The starting design was a helical minibinder of 64 residues, set against an AAA domain-containing protein from Methanosarcina. All structures and binding outcomes described here were predicted from modeled complexes, not measured.

Target sequence: MARIVTINNVKGGVAKTTTATNLAAGLARRGKRVLLIDSDPQANASSNLYPGLRAEKTIKDLFQGTPITEIISPSVETGLEIIPSCLAFSTIELELAAQLARETVLKRLLKPIEGNYDIILIDTQPSVGVIPINALCAADEVIIPVHEAYALDAMSQMVNVILQVKQALNPDLVIGGILLTMYDTRTTLAKEIRERLLNKFGAILFETTIPRNIRLAECPTHKKSIFEYAPESAGAIAYQKLTEEVMKRWGMIQ

Starting design: MTNREKVVEILTKYMRKGVVEMMLDFLDEDEIEELLEYAQNYDGDDPEEVEEDSQKKMVDLVAR

Modelled complex:
């Protein structure tokens, strides 16, 4: 059965999609069967890793009843499959508003295919709307990318959402890790924020940090993961380390 | 019993044990003691109000 992981934060600008796409690619390059679900109407993960200009069938069609096997597509990365998104998905919250159990739709839709993957990663928009809640309901764990500025405030807001979901919807949900992104080791502020996060959250803070790296921002334009686009970049090295650290936490390597 | 164990015993009457334990993992001993005093002195018995107020208290302690 797949481990289902959402990459999530209530705040934007934290390299959430960059993390979702490059962690998915890293796991696939380590021989894992990986599904990446793009559930953000902005479709940035799709722009990066879906091989065409426009997907004919997207996560919107999935939520509207099209069988999941008709929507899953190969990505540009070997061993990685994708459910792409589109701008039209922005209207799905209105369609779901009248449905009973609207918070668990994605969980139910993933059930038939969980046996086909080792890891399912879910990228969401940075909000507390019905779609990010669907991702939290479906997930076994959350990875929370945080920017050093406002990291403690963002974490308390994210913890509050996770507790509400855990109490009401998904009792087994855990925090899989906190990831410092766009991290600048040269500043005293960055080091102080890391120490405060370590003191408050302990071992769930990843040792790996992700630096600001222009090569990461260029990946979507070239439809490549960082490992293919710039394998020796600081971004590639950081996401390699993250992939290894995550796999160790999951007991997939020693 | 430790203060952590006392908090668990009180608050799991109103909310899932996993929720209480996740929050306690983020609190130091002084914060756990403060939460214990809050829980022991809570004036009310509506389960939904206890849950809501206790969760707010725990989040406030994490935000420090």
């Amino acid at each position: 059965m797949a481990r289902i992981v959402t990459i999530n934060n209530v705040k934007g600008g934290v390299a959430k999609t960059t993390t979702a796409t490059n962690l998915a690619a890293g796991l696939a390059r380590r021989g894992k069967r990986v599904l990446l679900i793009d559930s953000d109407p902005q479709a940035n993960a799709s722009s990066n890793l879906y091989p065409g200009l426009r997907a004919e069938k997207t996560i919107k069609d999935l939520f509207q009843g099209t069988p999941i096997t008709e929507i899953i597509s190969p990505s540009v990365e070997t061993g990685l499959e994708i459910i792409p998104s589109c701008l039209a998905f922005s209207t799905i919250e209105l369609e779901l508003a009248a449905q009973l159990a609207r918070e668990t739709v994605l969980k139910r839709l993933l059930k038939p295919i969980e046996g086909n993957y080792d890891i399912i990663l879910i990228d969401t928009q940075p909000s507390v709307g019905v779609i990010p809640i669907n991702a939290l309901c479906a997930a076994d764990e959350v990875i929370i990318p945080v920017h050093e500025a406002y990291a403690l405030d963002a974490m308390s807001q994210m913890v509050n959402v996770i507790l509400q979901v855990k109490q009401a919807l998904n009792p087994d949900l855990v925090i899989g890790g906190i990831l410092l992104t766009m991290y600048d080791t040269r500043t005293t502020l960055a080091k102080e924020i890391r120490e405060r996060l370590l003191n408050k959250f302990g071992a769930i803070l990843f040792e790996t940090t992700i630096p600001r790296n222009i090569r990461l921002a260029e990946c979507p334009t070239h439809k490549k993961s960082i490992f293919e686009y710039a394998p020796e970049s600081a971004g590639a090295i950081a996401y390699q380390k993250l992939t290894e650290e995550v796999m160790k936490r999951w007991g997939m390597i020693q | 019993m430790t203060n952590r164990e006392k908090v668990v015993e009180i608050l799991t009457k109103y909310m899932r044990k996993g929720v209480v334990e996740m929050m306690l993992d983020f609190l130091d001993e002084d914060e756990i003691e403060e939460l214990l005093e809050y829980a022991q002195n809570y004036d009310g018995d509506d389960p939904e109000e206890v849950e809501e107020d206790s969760q707010k208290k725990m989040v406030d302690l994490v935000a420090r």

The binder faced the target mainly with helices 2 and 4. On helix 2, V19 lay against target K166 and Q167, while M22, M23 and F26 covered a largely hydrophobic patch that included target L163, V174, I175 and F201. From the preceding loop, R16 hydrogen-bonded to target Q167. On helix 4, E51, Q55, V59 and V62 met target Q167, L163, N160 and F201, respectively. E31 on helix 3 added a salt bridge to target K200.

## Mutant 1

Against the target, E to Q at position 52 made for an essentially unchanged binder in the prediction. Neither side chain held a lasting target contact from this helix 4 site, which may be why removing the charge mattered little. The edit was not kept.

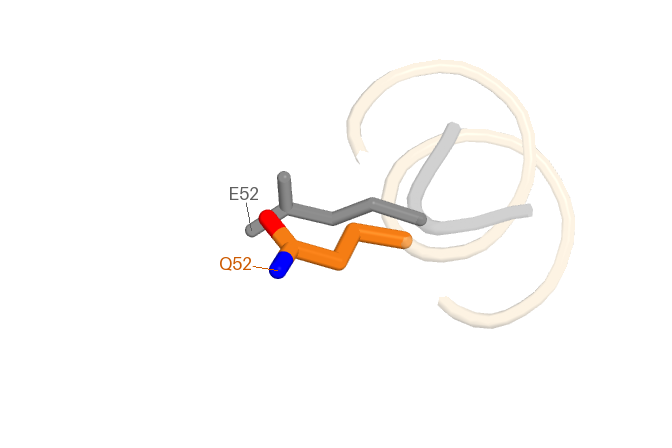
E to Q at position 52, with the old side chain gray and the new one orange; target residues, blue in close-ups, are too distant to appear. Only one of the repeated predictions is pictured each time, with dashes for its possible hydrogen bonds; the text counts only contacts that most of the models share.

## Mutant 2

V to A at position 19, with E to Q at position 52, produced weaker predicted binding than the start. Valine had rested against target K166 and Q167, whereas the smaller alanine only grazed them and L163, suggesting lost packing. Q52 again found no steady partner.

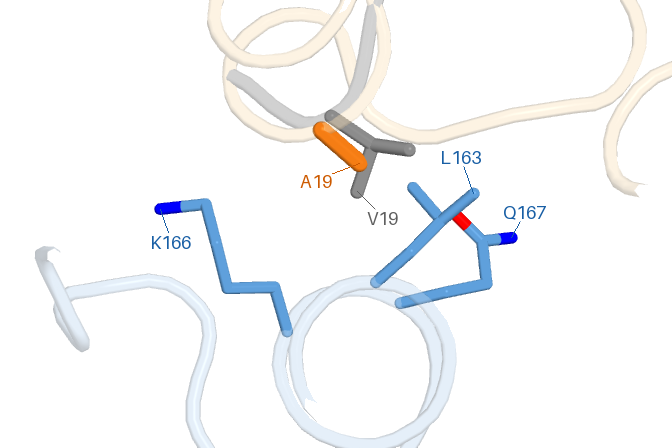
V to A at position 19, beside target L163, K166 and Q167.

## Mutant 3

Upon R to I at position 16 and R to Y at position 64, the complex was predicted to form far less readily than at the start. R16 had touched target P171 and bonded to Q167 through both backbone and side chain, while the terminal R64 only brushed target K200. Isoleucine's side chain cannot hydrogen-bond, a plausible cost, but the mutant could not be placed reliably.

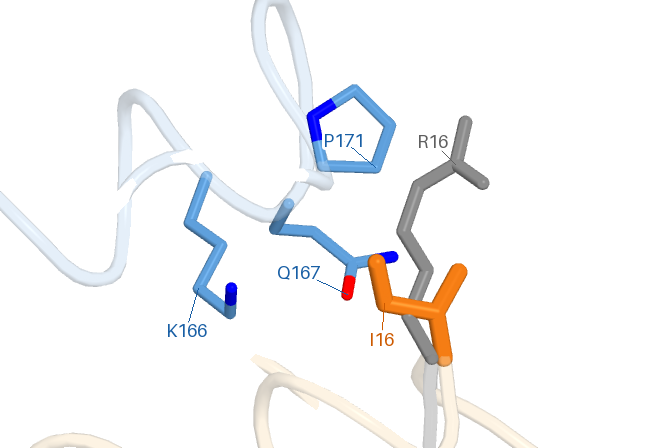
R to I at position 16, beside target K166, Q167 and P171.

## Mutant 4

Predicted binding after V to A at position 19 alone moved sharply downward from the start. No dependable binding arrangement emerged, suggesting that valine's branched side chain helped seat helix 2 against target K166 and Q167. The contacts did not explain why mutant 2 suffered less.

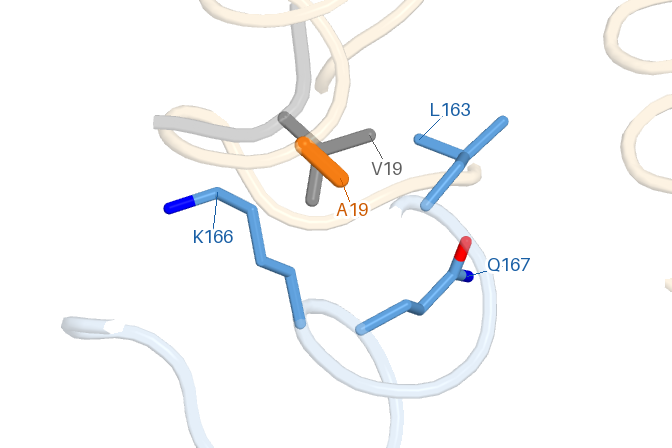
V to A at position 19, near target L163, K166 and Q167.

## Mutant 5

According to the model, R to Y at position 16 with M to W at position 22 decreased binding, so the starting design stayed. Y16 kept its backbone bond to target Q167 but lacked arginine's side-chain bond and P171 contact. W22 reached target V159 and I175 and left V174. Although E51 gained a hydrogen bond to target Q167, F26 lost target I175 and V62 lost target F201, perhaps through crowding by the indole ring.

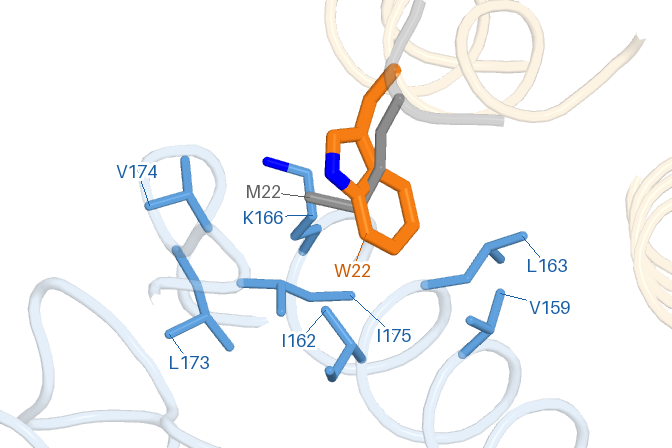
M to W at position 22, among target V159, I162, L163, K166, V174 and I175.

## Mutant 6

Q to I at position 55 made for a far better predicted binder than the start. On helix 4, glutamine had hydrogen-bonded to target N160 and leaned on L163; isoleucine kept only the L163 contact. A nonpolar partner for that leucine was probably worth more than a hydrogen bond that water could also supply. This became the best design so far.

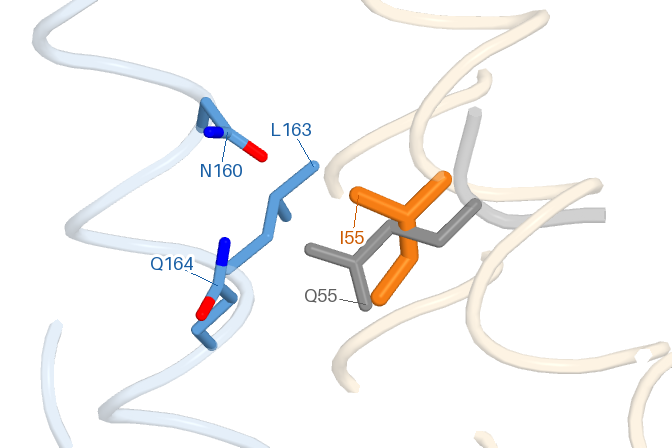
Q to I at position 55, beside target N160, L163 and Q164.

## Mutant 7

Adding M to L at position 15 and E to Q at position 52 produced tighter predicted binding. In the loop, L15 skimmed target Q167 as methionine had, but Q52 now hydrogen-bonded to target Q164, and E51 to Q167. M23 took over target V159 from F26, and M22 left target L163. The new polar bonds may explain the gain, though neither edit was tested alone alongside I55. Both were carried forward.

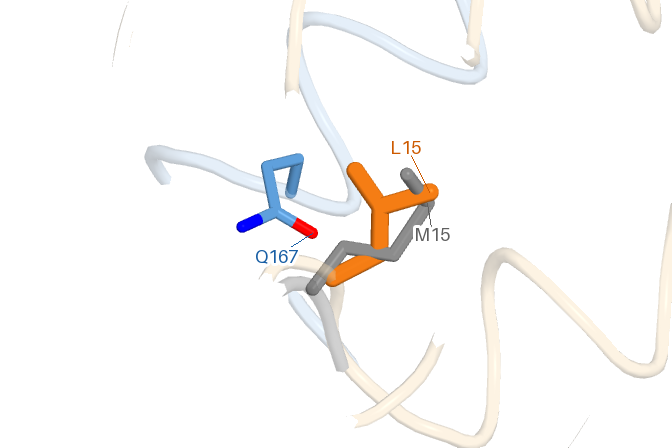
M to L at position 15, beside target Q167.

## Mutant 8

Upon L to H at position 15 and R to D at position 64, the modeled complex formed far less readily than with the best design so far. Both sites stayed marginal, with H15 near target Q167 and position 64 shifting from target R196 toward K200. However, Q52 lost its bond to target Q164 and I55 its contact with L163, suggesting an indirect effect on helix 4.

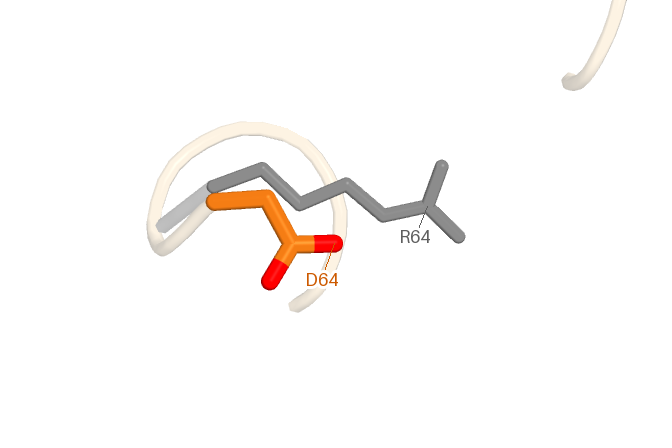
R to D at position 64, with no target residue near enough to draw.

## Mutant 9

Computed binding after V to W at position 19 and F to E at position 26 fell far below the best design so far. The mutant had no trustworthy placement. F26 had nestled against target I175, F201 and I204, where a carboxylate would be costly to bury, and tryptophan may have overfilled valine's space.

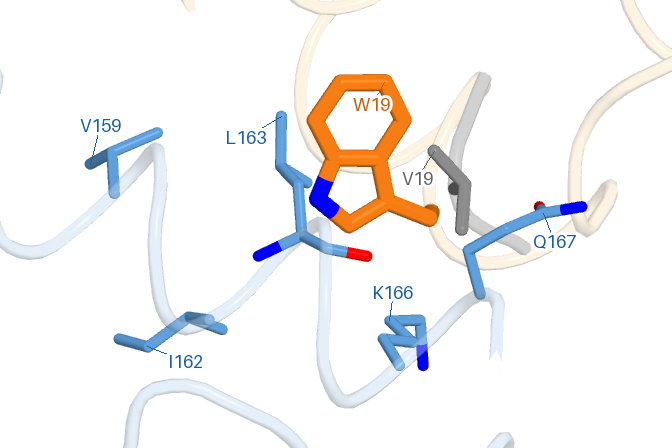
V to W at position 19, overlaid on the earlier design's pose near target L163, K166 and Q167.

## Mutant 10

According to the model, I to V at position 55 decreased binding relative to the best design so far. One carbon shorter, valine scarcely reached target L163 or N160, and the hydrogen bonds from binder E51 and Q52 disappeared. The position apparently needed reach as well as hydrophobicity, and I55 stayed.

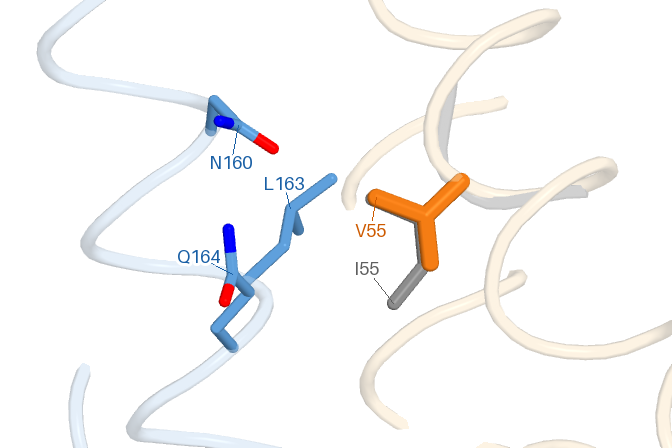
I to V at position 55, beside target N160, L163 and Q164.

## Mutant 11

L to M at position 15 with R to D at position 16 made for a far worse predicted binder than the best design so far. The restored methionine remained peripheral. D16 held only the backbone bond to target Q167, probably being too short and unable to donate arginine's side-chain bond. M22 regained target L163 without rescuing the design.

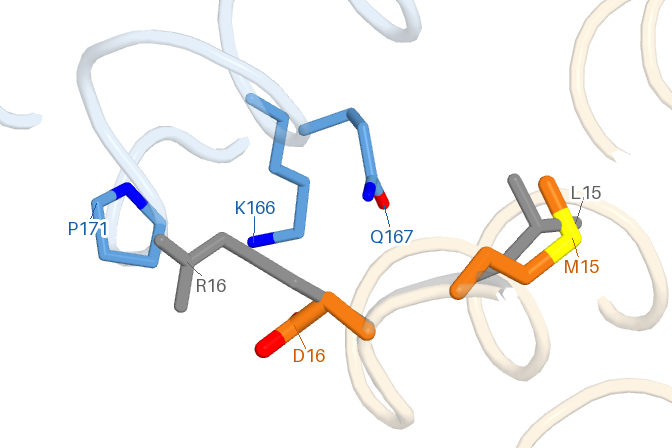
R to D at position 16 and L to M at position 15, beside target K166, Q167 and P171.

## Mutant 12

R to D at position 16 with E to N at position 51 produced far weaker predicted binding than the best design so far. D16 again kept only its backbone bond, and the shorter N51 lost glutamate's hydrogen bond and close contact with target Q167. Although M22 gained target I162, the hold on Q167 seemed loosened from both sides.

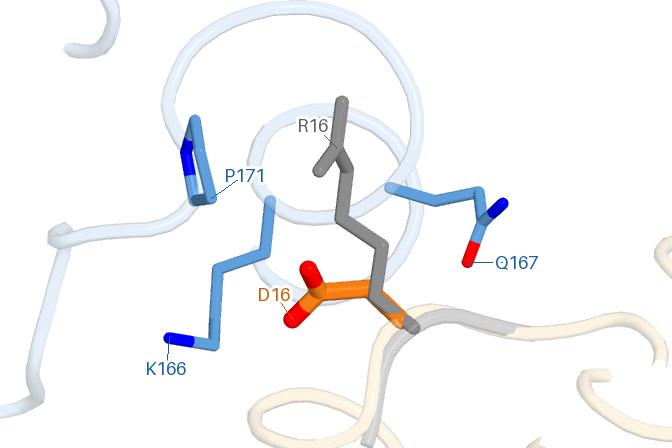
R to D at position 16, near target K166, Q167 and P171.

## Mutant 13

Upon R to M at position 16 and V to I at position 59, the complex was expected to form far less readily than with the best design so far. Methionine preserved the backbone bond and the packing against target Q167 and P171, but not the side-chain bond. I59 left target S156 for V159 and L163 while keeping N160, and binder I55 lost L163. Either the missing bond or competition for that leucine could have been responsible.

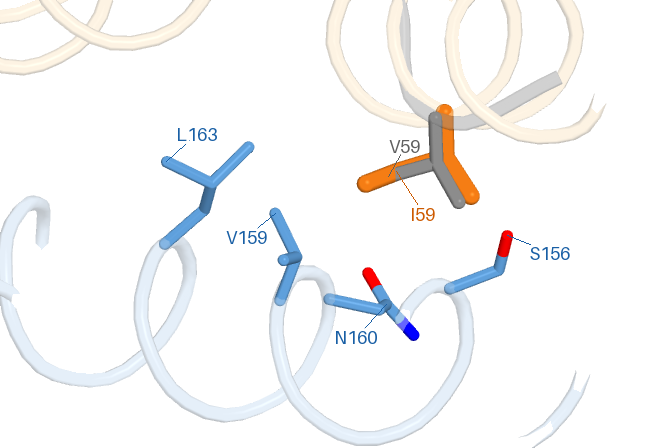
V to I at position 59, beside target S156, V159, N160 and L163.

## Mutant 14

Modeled binding after F to W at position 26 moved downward from the best design so far. Tryptophan retained target I175, F201 and I204 and added V159, but binder L61 lost a backbone hydrogen bond to target K200. The larger ring may have nudged the end of helix 4 away.

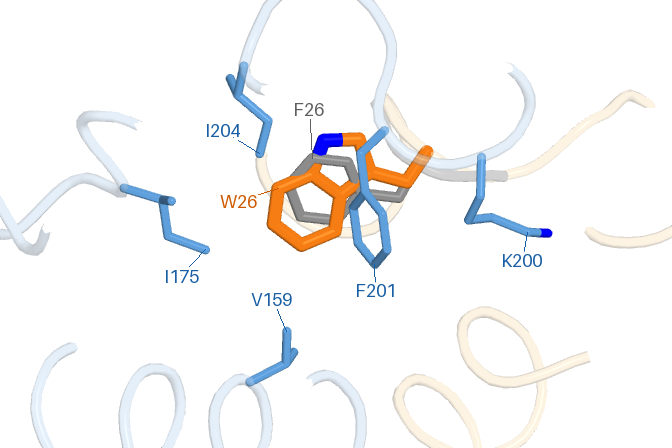
F to W at position 26, among target V159, I175, K200, F201 and I204.

## Mutant 15

In the model, F to L at position 26 with L to E at position 61 greatly decreased binding relative to the best design so far. How the mutant sat was uncertain. Leucine may have underfilled the aromatic ring's place beside target F201. L61 had bonded to target K200 through its backbone, so any harm from glutamate was probably indirect.

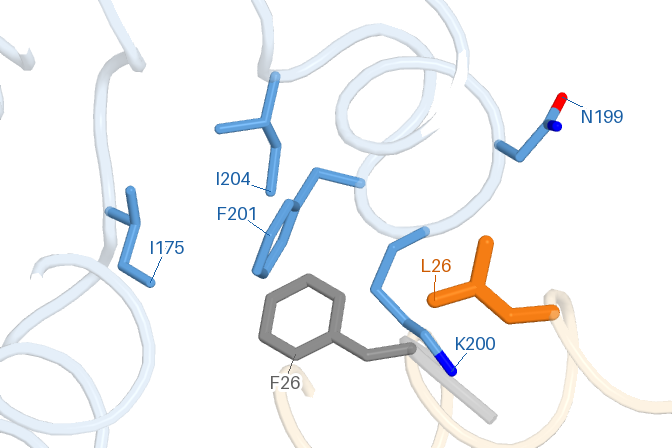
F to L at position 26, overlaid on the earlier design's pose near target I175, F201 and I204.

## Mutant 16

E to N at position 51 with L to Q at position 61 made for a far worse predicted binder than the best design so far. The original helix 4 residues had bonded to target Q167 and K200, respectively. Both attachments may have suffered, but no reliable complex was available to show it.

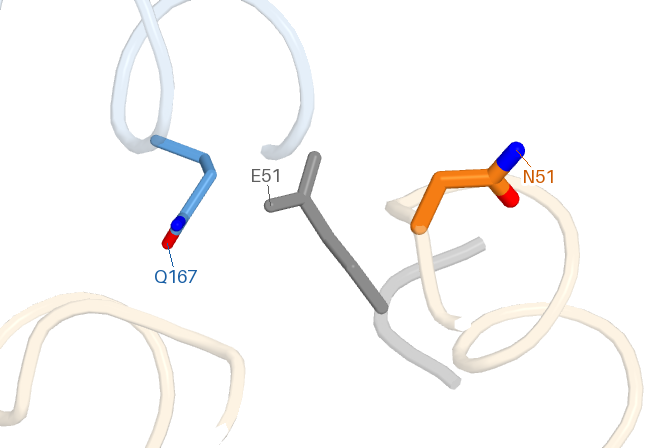
E to N at position 51, overlaid on the earlier design's pose near target Q167.

## Mutant 17

R to N at position 16 with V to Y at position 19 produced far weaker computed binding than the best design so far. The mutant's placement was unresolved. Asparagine lacks arginine's reach toward target Q167 and P171, and tyrosine may have been too bulky beside target K166.

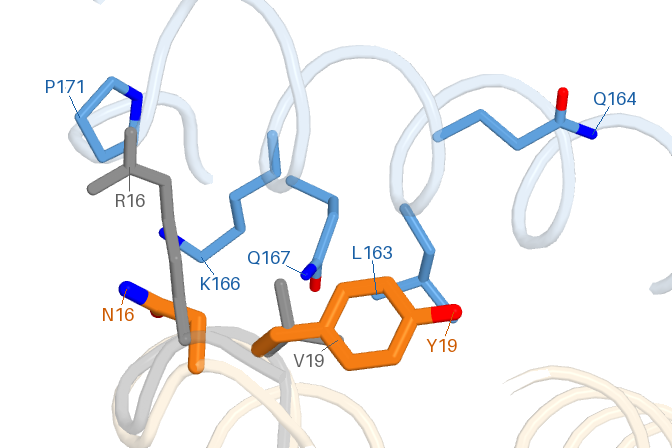
V to Y at position 19 and R to N at position 16, near target L163, K166, Q167 and P171.

## The final design

Mutant 7 was the best overall, with far better predicted binding than the start and a confidently modeled interface. It carried M to L at position 15, E to Q at position 52 and Q to I at position 55.

Final sequence: MTNREKVVEILTKYLRKGVVEMMLDFLDEDEIEELLEYAQNYDGDDPEEVEQDSIKKMVDLVAR

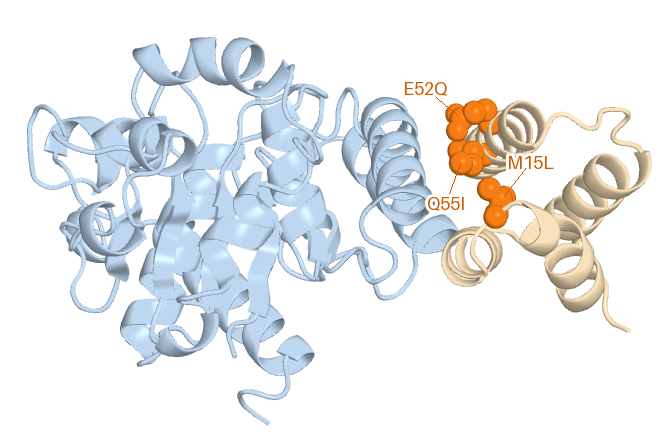
The whole final complex, with the target pale blue, the binder pale orange and side chains that differ from the start as orange spheres.

The predictions favored closely sized nonpolar side chains at the center of the interface: isoleucine at binder position 55 against target L163, valine at 19 against K166 and Q167, and phenylalanine at 26 against I175, F201 and I204. Single edits supported each choice, while binder M22, M23, V59 and V62 supplied the surrounding packing.

Around that center, the favored design offered polar partners: R16 and E51 for target Q167, Q52 for target Q164, and E31 and the L61 backbone for target K200. This evidence was less direct: E31 was never edited, and R16, E51 and L61 were replaced only in paired edits, though always with weaker predicted binding.

The predictions argued against shrinking positions 19 or 55 and against enlarging 26. More tentatively, they disfavored bulky rings at 19, a charge at 26, and giving up the long hydrogen-bond donor at 16.